User: The target is a Nudix hydrolase domain-containing protein from Lactobacillales.

Target sequence: METYHRAFGVYGIIGDEHALVVTKKFGGPYTNRYDLPGGSLADSEPLLAAIRREIQEETGLIPTELTQLGITSFRYPWQFKQWRMNQHLAVFYRVTRTTGQLAEHVANFDGQDSHGASRVPLHTLTEANASPLVLKAKAVLLSGRFDPSDQTYPDWTVLDHLVY

Starting minibinder: SLTEEEIRKIAREKLKKMSEELKKELEKKFGGKVTIKGRVKPKNIPLQVTINEKPYNVDLEGNPDEYEEMIEELFEKMRKAIQ

Here is the predicted structure of the unmutated complex.
Amino acid sequence: METYHRAFGVYGIIGDEHALVVTKKFGGPYTNRYDLPGGSLADSEPLLAAIRREIQEETGLIPTELTQLGITSFRYPWQFKQWRMNQHLAVFYRVTRTTGQLAEHVANFDGQDSHGASRVPLHTLTEANASPLVLKAKAVLLSGRFDPSDQTYPDWTVLDHLVY
Amino acid sequence: SLTEEEIRKIAREKLKKMSEELKKELEKKFGGKVTIKGRVKPKNIPLQVTINEKPYNVDLEGNPDEYEEMIEELFEKMRKAIQ
Repeated sequence: METYHRAFGVYGIIGDEHALVVTKKFGGPYTNRYDLPGGSLADSEPLLAAIRREIQEETGLIPTELTQLGITSFRYPWQFKQWRMNQHLAVFYRVTRTTGQLAEHVANFDGQDSHGASRVPLHTLTEANASPLVLKAKAVLLSGRFDPSDQTYPDWTVLDHLVY
Repeated sequence: SLTEEEIRKIAREKLKKMSEELKKELEKKFGGKVTIKGRVKPKNIPLQVTINEKPYNVDLEGNPDEYEEMIEELFEKMRKAIQ
């Protein structure tokens, strides 16, 4: 029986060797962790349109220069509907220029002060509080290189408490 | 006929209205600080309710033509999770 759920999305690396723009995840396998701004395509949506839309919607920033670095996948145990395993395929974009303001530009319903996005120091991002996508982005910012090798986690914990 | 973006705008408004109603209900019941976050994404609708810093999460996957029913189901599942 097929045991892998397959997810696909586009994600943006916005930051430098000191800090990374991250979102606060509240659904899926990365619930309650930091994640990258990004997500799935809308129906028929081109990749560049999707990453620009997702970054603007999640961070308020408007990307004006970006480069596709590549694609990789993250595989781990995760029970969802009939699936027992997850494979998350992620296209990574390095975003080198933006306009707009990070805080105050993210419209969440309910008008809460907490935003879905913030700029967080790289040294605070770990396996304990961040998704594999964030850790990949951290590695890119520190090394300047994108490693496309798949990463497999023999175990995976969906957090039931906030760590951000 | 409505575009996907127009459907998402309508769904966001329903999500906001039901969230405001749920927040009032929960603040009466628990007397503590309640926040609700939700987002209508192209393929799913995640919802998080935080009561005194304890989070409750529900996420439903579906297509735009199902959003209205998904939002109702989302709130029914959330009410059950919080009991």

All structures and effects on binding here are computed predictions, not measurements.

What does mutating the binder's Asn57 to Glu do?

Expert: It is predicted to impair binding severely. Asn57, on strand 3, rests against target Thr31, whereas the mutant cannot be placed reliably. A negative charge may be unwelcome here.

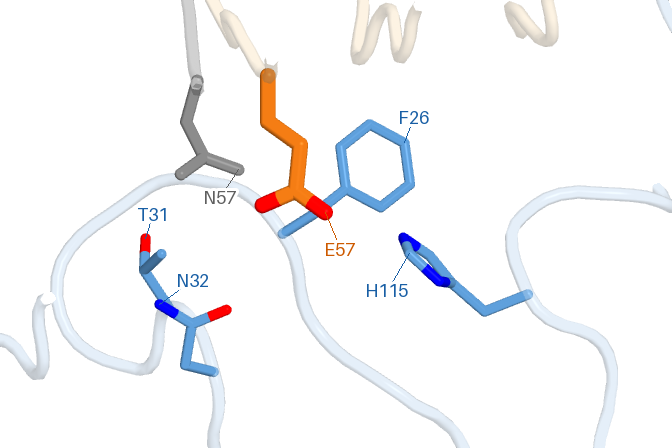
Asn57 to Glu, with the old side chain gray, the new one orange, and target Phe26, Thr31, Asn32 and His115 blue. The close-ups each come from a single predicted structure, whose polar contacts are dashed; the text follows the consensus of the predictions, so the two can differ.

User: What about Leu47 to Trp?

Expert: This mutant scores above the starting design and becomes the template for further mutations. Either side chain, on strand 2, only grazes target Phe26. The benefit may be indirect: binder Asn57 gains a hydrogen bond to Phe26's backbone, and binder Glu61 settles against target His5.

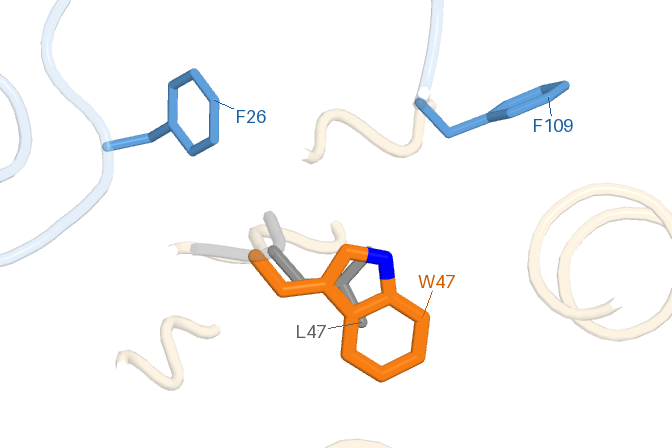
Leu47 to Trp, with target Phe26 and Phe109.

User: And Lys41 to Leu, Lys43 to Thr, Gln48 to Thr and Glu61 to Tyr together?

Expert: Predicted binding is greatly reduced, with no dependable placement. In the template, loop residues Lys41 and Lys43 meet target Glu58 and Ser40 respectively, Gln48 hydrogen-bonds to target Asn32, and Glu61 to target His5. No single mutation can be blamed.

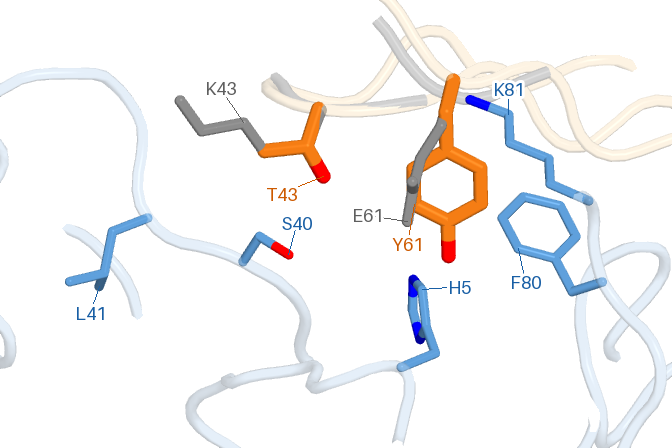
Glu61 to Tyr and Lys43 to Thr, overlaid on the template's pose, with target His5, Ser40 and Phe80.

User: What about Lys41 to Tyr alone?

Expert: It scores far below the template. Lysine forms a salt bridge with target Glu58 and a hydrogen bond to the backbone of target Gly38. Tyrosine offers only a hydrogen bond to Glu58, suggesting that the positive charge matters, even with target Lys25 nearby.

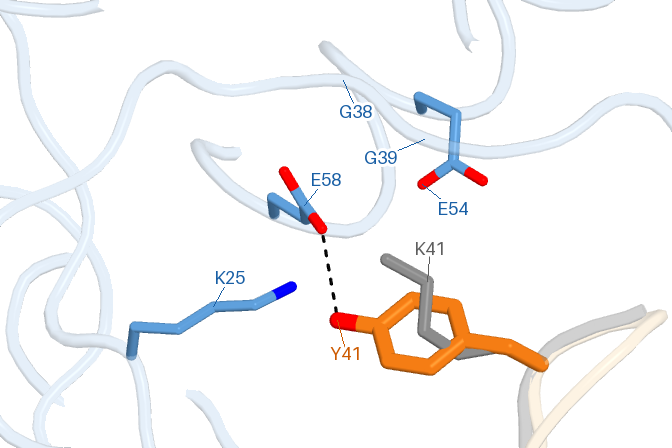
Lys41 to Tyr, with target Lys25, Gly38 and Glu58.

User: How about Lys16 to His, Gly38 to His, Arg39 to His and Lys41 to Tyr?

Expert: These are expected to hurt badly, and the complex becomes uncertain. In the template, Lys16 on helix 1 touches target Phe109 and Asp110. On strand 1, binder Gly38 makes backbone hydrogen bonds with target Asp110 and Gly111, while Arg39 pairs with target Glu54, Glu57 and Glu58. Mostly neutral histidine probably suits those acids poorly, but Tyr41 is already damaging alone.

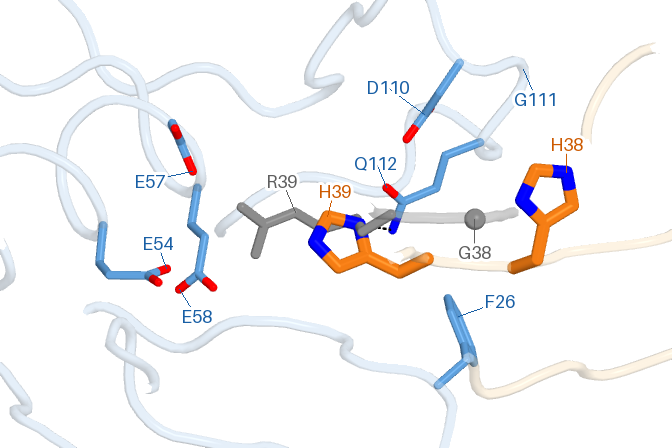
Arg39 to His and Gly38 to His, with target Glu54, Glu57, Glu58 and Asp110.

User: What of Glu4 to Lys, Arg12 to Glu, Asp59 to Gly and Glu61 to Leu?

Expert: The mutant underperforms heavily in silico and has no trustworthy pose. The template's Glu4 and Asp59 hydrogen-bond to the target backbone at Asp43 and Gly28 respectively, Glu61 bonds to target His5, and Arg12 pairs with target Glu57. Reversing that arginine's charge could cause repulsion, though its effect is not isolated.

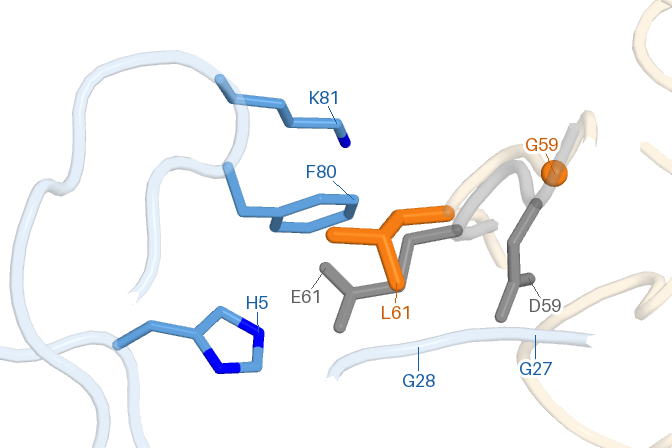
Glu61 to Leu and Asp59 to Gly, overlaid on the template's pose, with target His5, Gly27, Gly28 and Phe80.

User: And Asp59 to Tyr?

Expert: Predicted binding is improved, making this the new template. Aspartate, on strand 3, touches target Gly27 and bonds to the Gly28 backbone. Tyrosine gives up that bond but lies against both glycines and reaches target Trp78 and Phe80. Its broad ring plausibly suits this patch of exposed backbone and aromatic side chains.

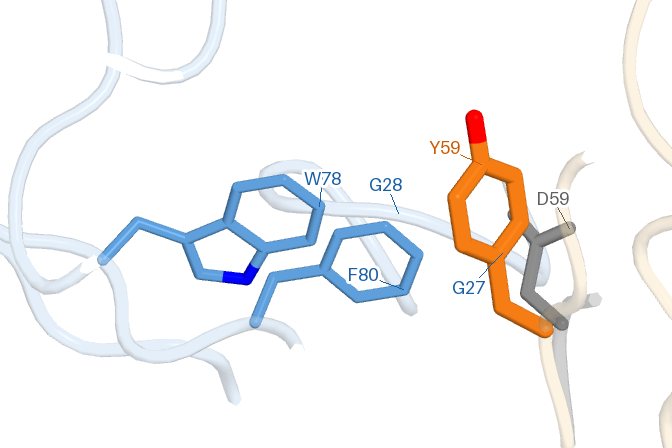
Asp59 to Tyr, with target Gly27, Gly28, Trp78 and Phe80.

User: What about Glu4 to Asp, Ala11 to Tyr, Lys37 to Tyr and Trp47 to Leu?

Expert: The combination outperforms the template in silico, and all four mutations carry forward. On strand 1, Lys37 touches only target Phe26, while Tyr37 also reaches Asp113, Ser114 and His115. Binder Gln48 gains a hydrogen bond to that histidine too.

On helix 1, Asp4 loses glutamate's contact with target Ala42 and its bond to the Asp43 backbone, and position 11 has no lasting contact either way. The restored Leu47 still only skims target Phe26. Tyr37 is a plausible contributor, but the credit belongs to the set.

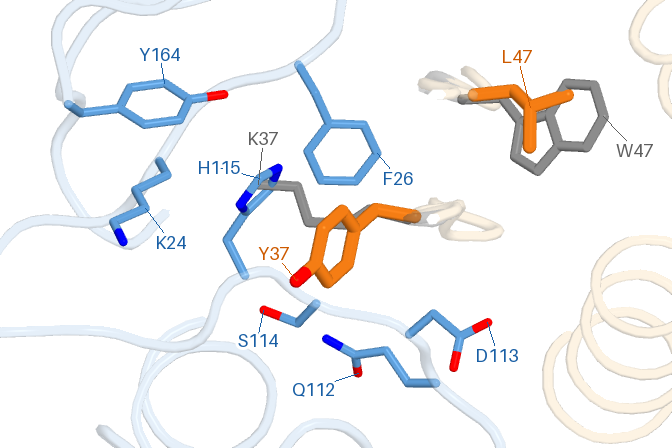
Lys37 to Tyr and Trp47 to Leu, with target Phe26, Asp113, Ser114 and His115.

User: How does Leu47 to Gln fare?

Expert: It scores far below the template, without a reliable pose. Leucine's faint contact with target Phe26 does not explain this. Since both leucine and tryptophan are tolerated, the binder may need a hydrophobic residue here to support its own fold.

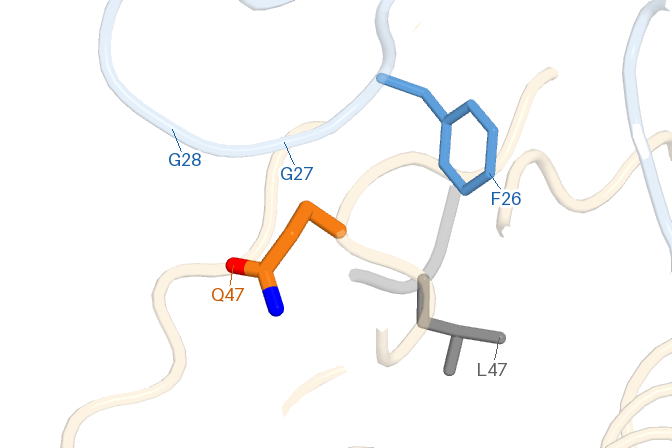
Leu47 to Gln, overlaid on the template's pose, with target Phe26, Gly27 and Gly28.

User: And Tyr59 to Asp?

Expert: The reversal is expected to hurt greatly. Aspartate recovers the backbone bond to target Gly28 but loses Trp78 and Phe80, supporting the idea that aromatic packing is worth more here than that hydrogen bond.

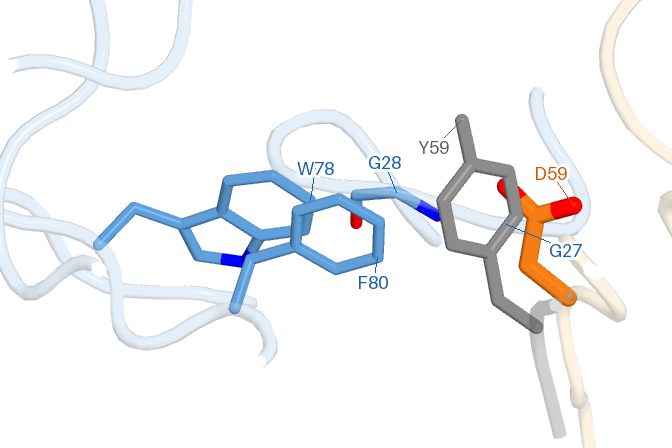
Tyr59 to Asp, with target Gly27, Gly28, Trp78 and Phe80.

User: What about Arg12 to Glu, Tyr37 to Glu, Arg39 to Leu and Glu61 to Asp?

Expert: Predicted binding is sharply reduced, and no convincing complex emerges. The mutations remove two arginines that pair with the target's helical glutamates, replace the ring beside target Asp113 with an acid, and shorten the side chain reaching target His5. Added negative charge facing an acidic surface is a likely cause.

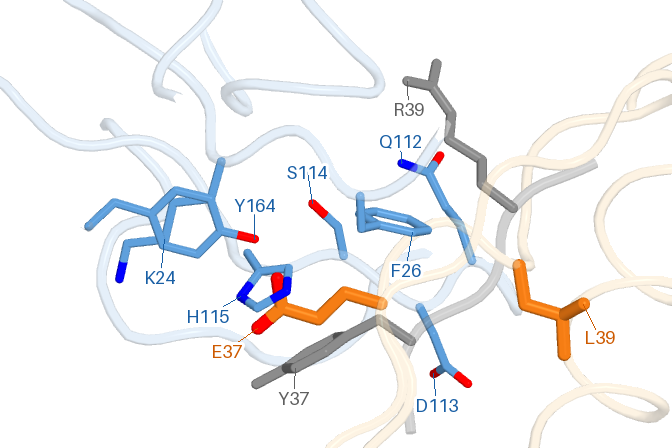
Tyr37 to Glu and Arg39 to Leu, overlaid on the template's pose, with target Phe26, Gln112, Asp113 and His115.

User: How about Gly38 to Ala, Pro46 to Gln, Gln48 to Arg and Tyr59 to Asp?

Expert: This mutant underperforms by a wide margin in silico. Binder Ala38 picks up target Phe109, Gln46 loosens proline's contact with target Phe26, and Arg48 trades a hydrogen bond to target His115 for one to Tyr164. Asp59 again loses target Trp78 and Phe80. Elsewhere, packing against target His115 and His5 disappears, as does binder Asn57's bond to the target backbone. Asp59 alone is costly, so the other mutations' effects remain unclear.

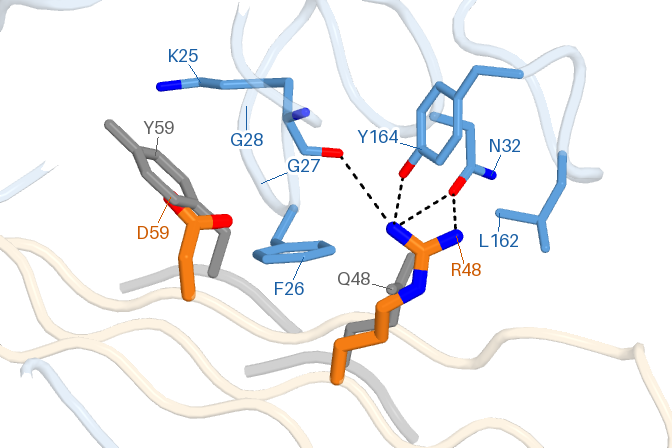
Gln48 to Arg and Tyr59 to Asp, with target Phe26, Gly27, Asn32 and Tyr164.

User: And Arg12 to Lys, Tyr37 to Phe, Pro55 to Gln and Glu61 to Ala?

Expert: Together they are predicted to impair binding strongly, leaving the pose unresolved. The first two conservatively alter residues facing target Glu57 and Phe26. The others replace a strand 3 proline resting on target His161 and Leu162 and remove the carboxylate bonded to target His5. Their individual costs cannot be separated.

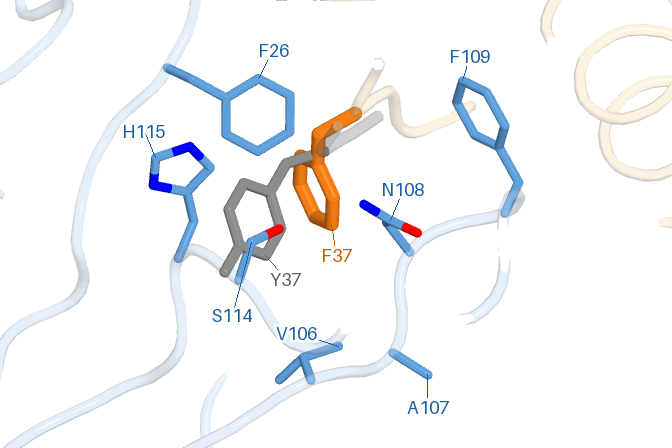
Tyr37 to Phe, with target Phe26, Phe109, Ser114 and His115.

User: What does Arg39 to Lys do?

Expert: Predicted binding is essentially unchanged, so the template keeps arginine. Of the salt bridges to target Glu54, Glu57 and Glu58, lysine retains only the one to Glu57, and it touches Asp113. Positive charge may matter more than the exact pairing.

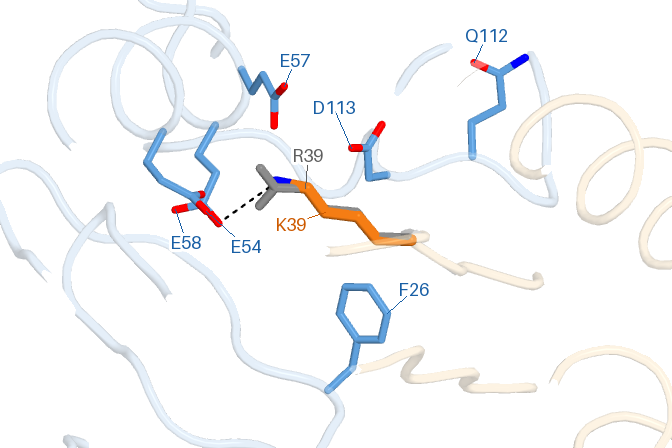
Arg39 to Lys, with target Glu54, Glu57, Glu58 and Asp113.

User: And Ser19 to Thr?

Expert: It scores about level with the template, and serine stays. Neither residue at this helix 1 position makes a persistent target contact in the current pose, which fits the outcome.

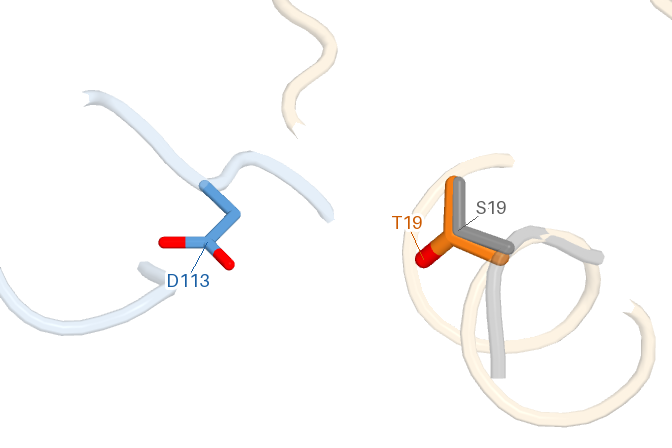
Ser19 to Thr, with target Asp113.

User: Which design is best overall?

Expert: The current template, which carries Glu4 to Asp, Ala11 to Tyr, Lys37 to Tyr and Asp59 to Tyr. It scores far above the start, with a confidently predicted interface.

Final sequence: SLTDEEIRKIYREKLKKMSEELKKELEKKFGGKVTIYGRVKPKNIPLQVTINEKPYNVYLEGNPDEYEEMIEELFEKMRKAIQ

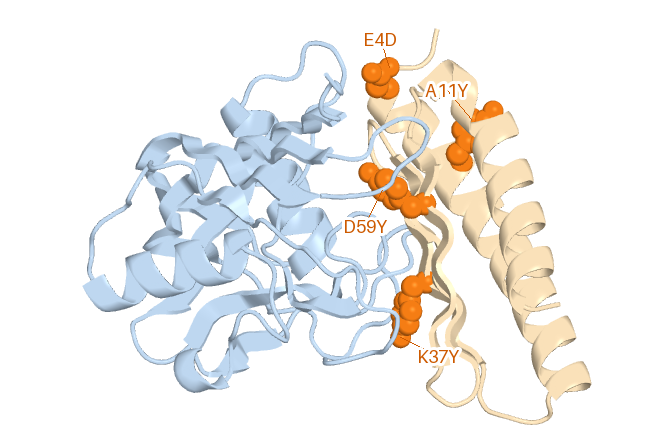
The final complex, with the target pale blue, the binder pale orange, and side chains that differ from the start as orange spheres.

User: What does this target want from a binder?

Expert: The predictions most clearly favor tyrosine at binder position 59, against target Gly27, Gly28, Trp78 and Phe80, and lysine at 41, paired with target Glu58. Position 39 accepts arginine or lysine toward the same acidic helix, and 47 appears to need a hydrophobic side chain.

With less direct support, they favor Tyr37, Pro46 and Gln48 around target Phe26, Arg12 facing target Glu57, Pro55 against target His161 and Leu162, and Glu61 bonded to target His5.

They argue against glutamate replacing binder Asn57, aspartate at 59, tyrosine at 41 and glutamine at 47, and against combinations that strip positive charge from the face meeting the target's glutamates.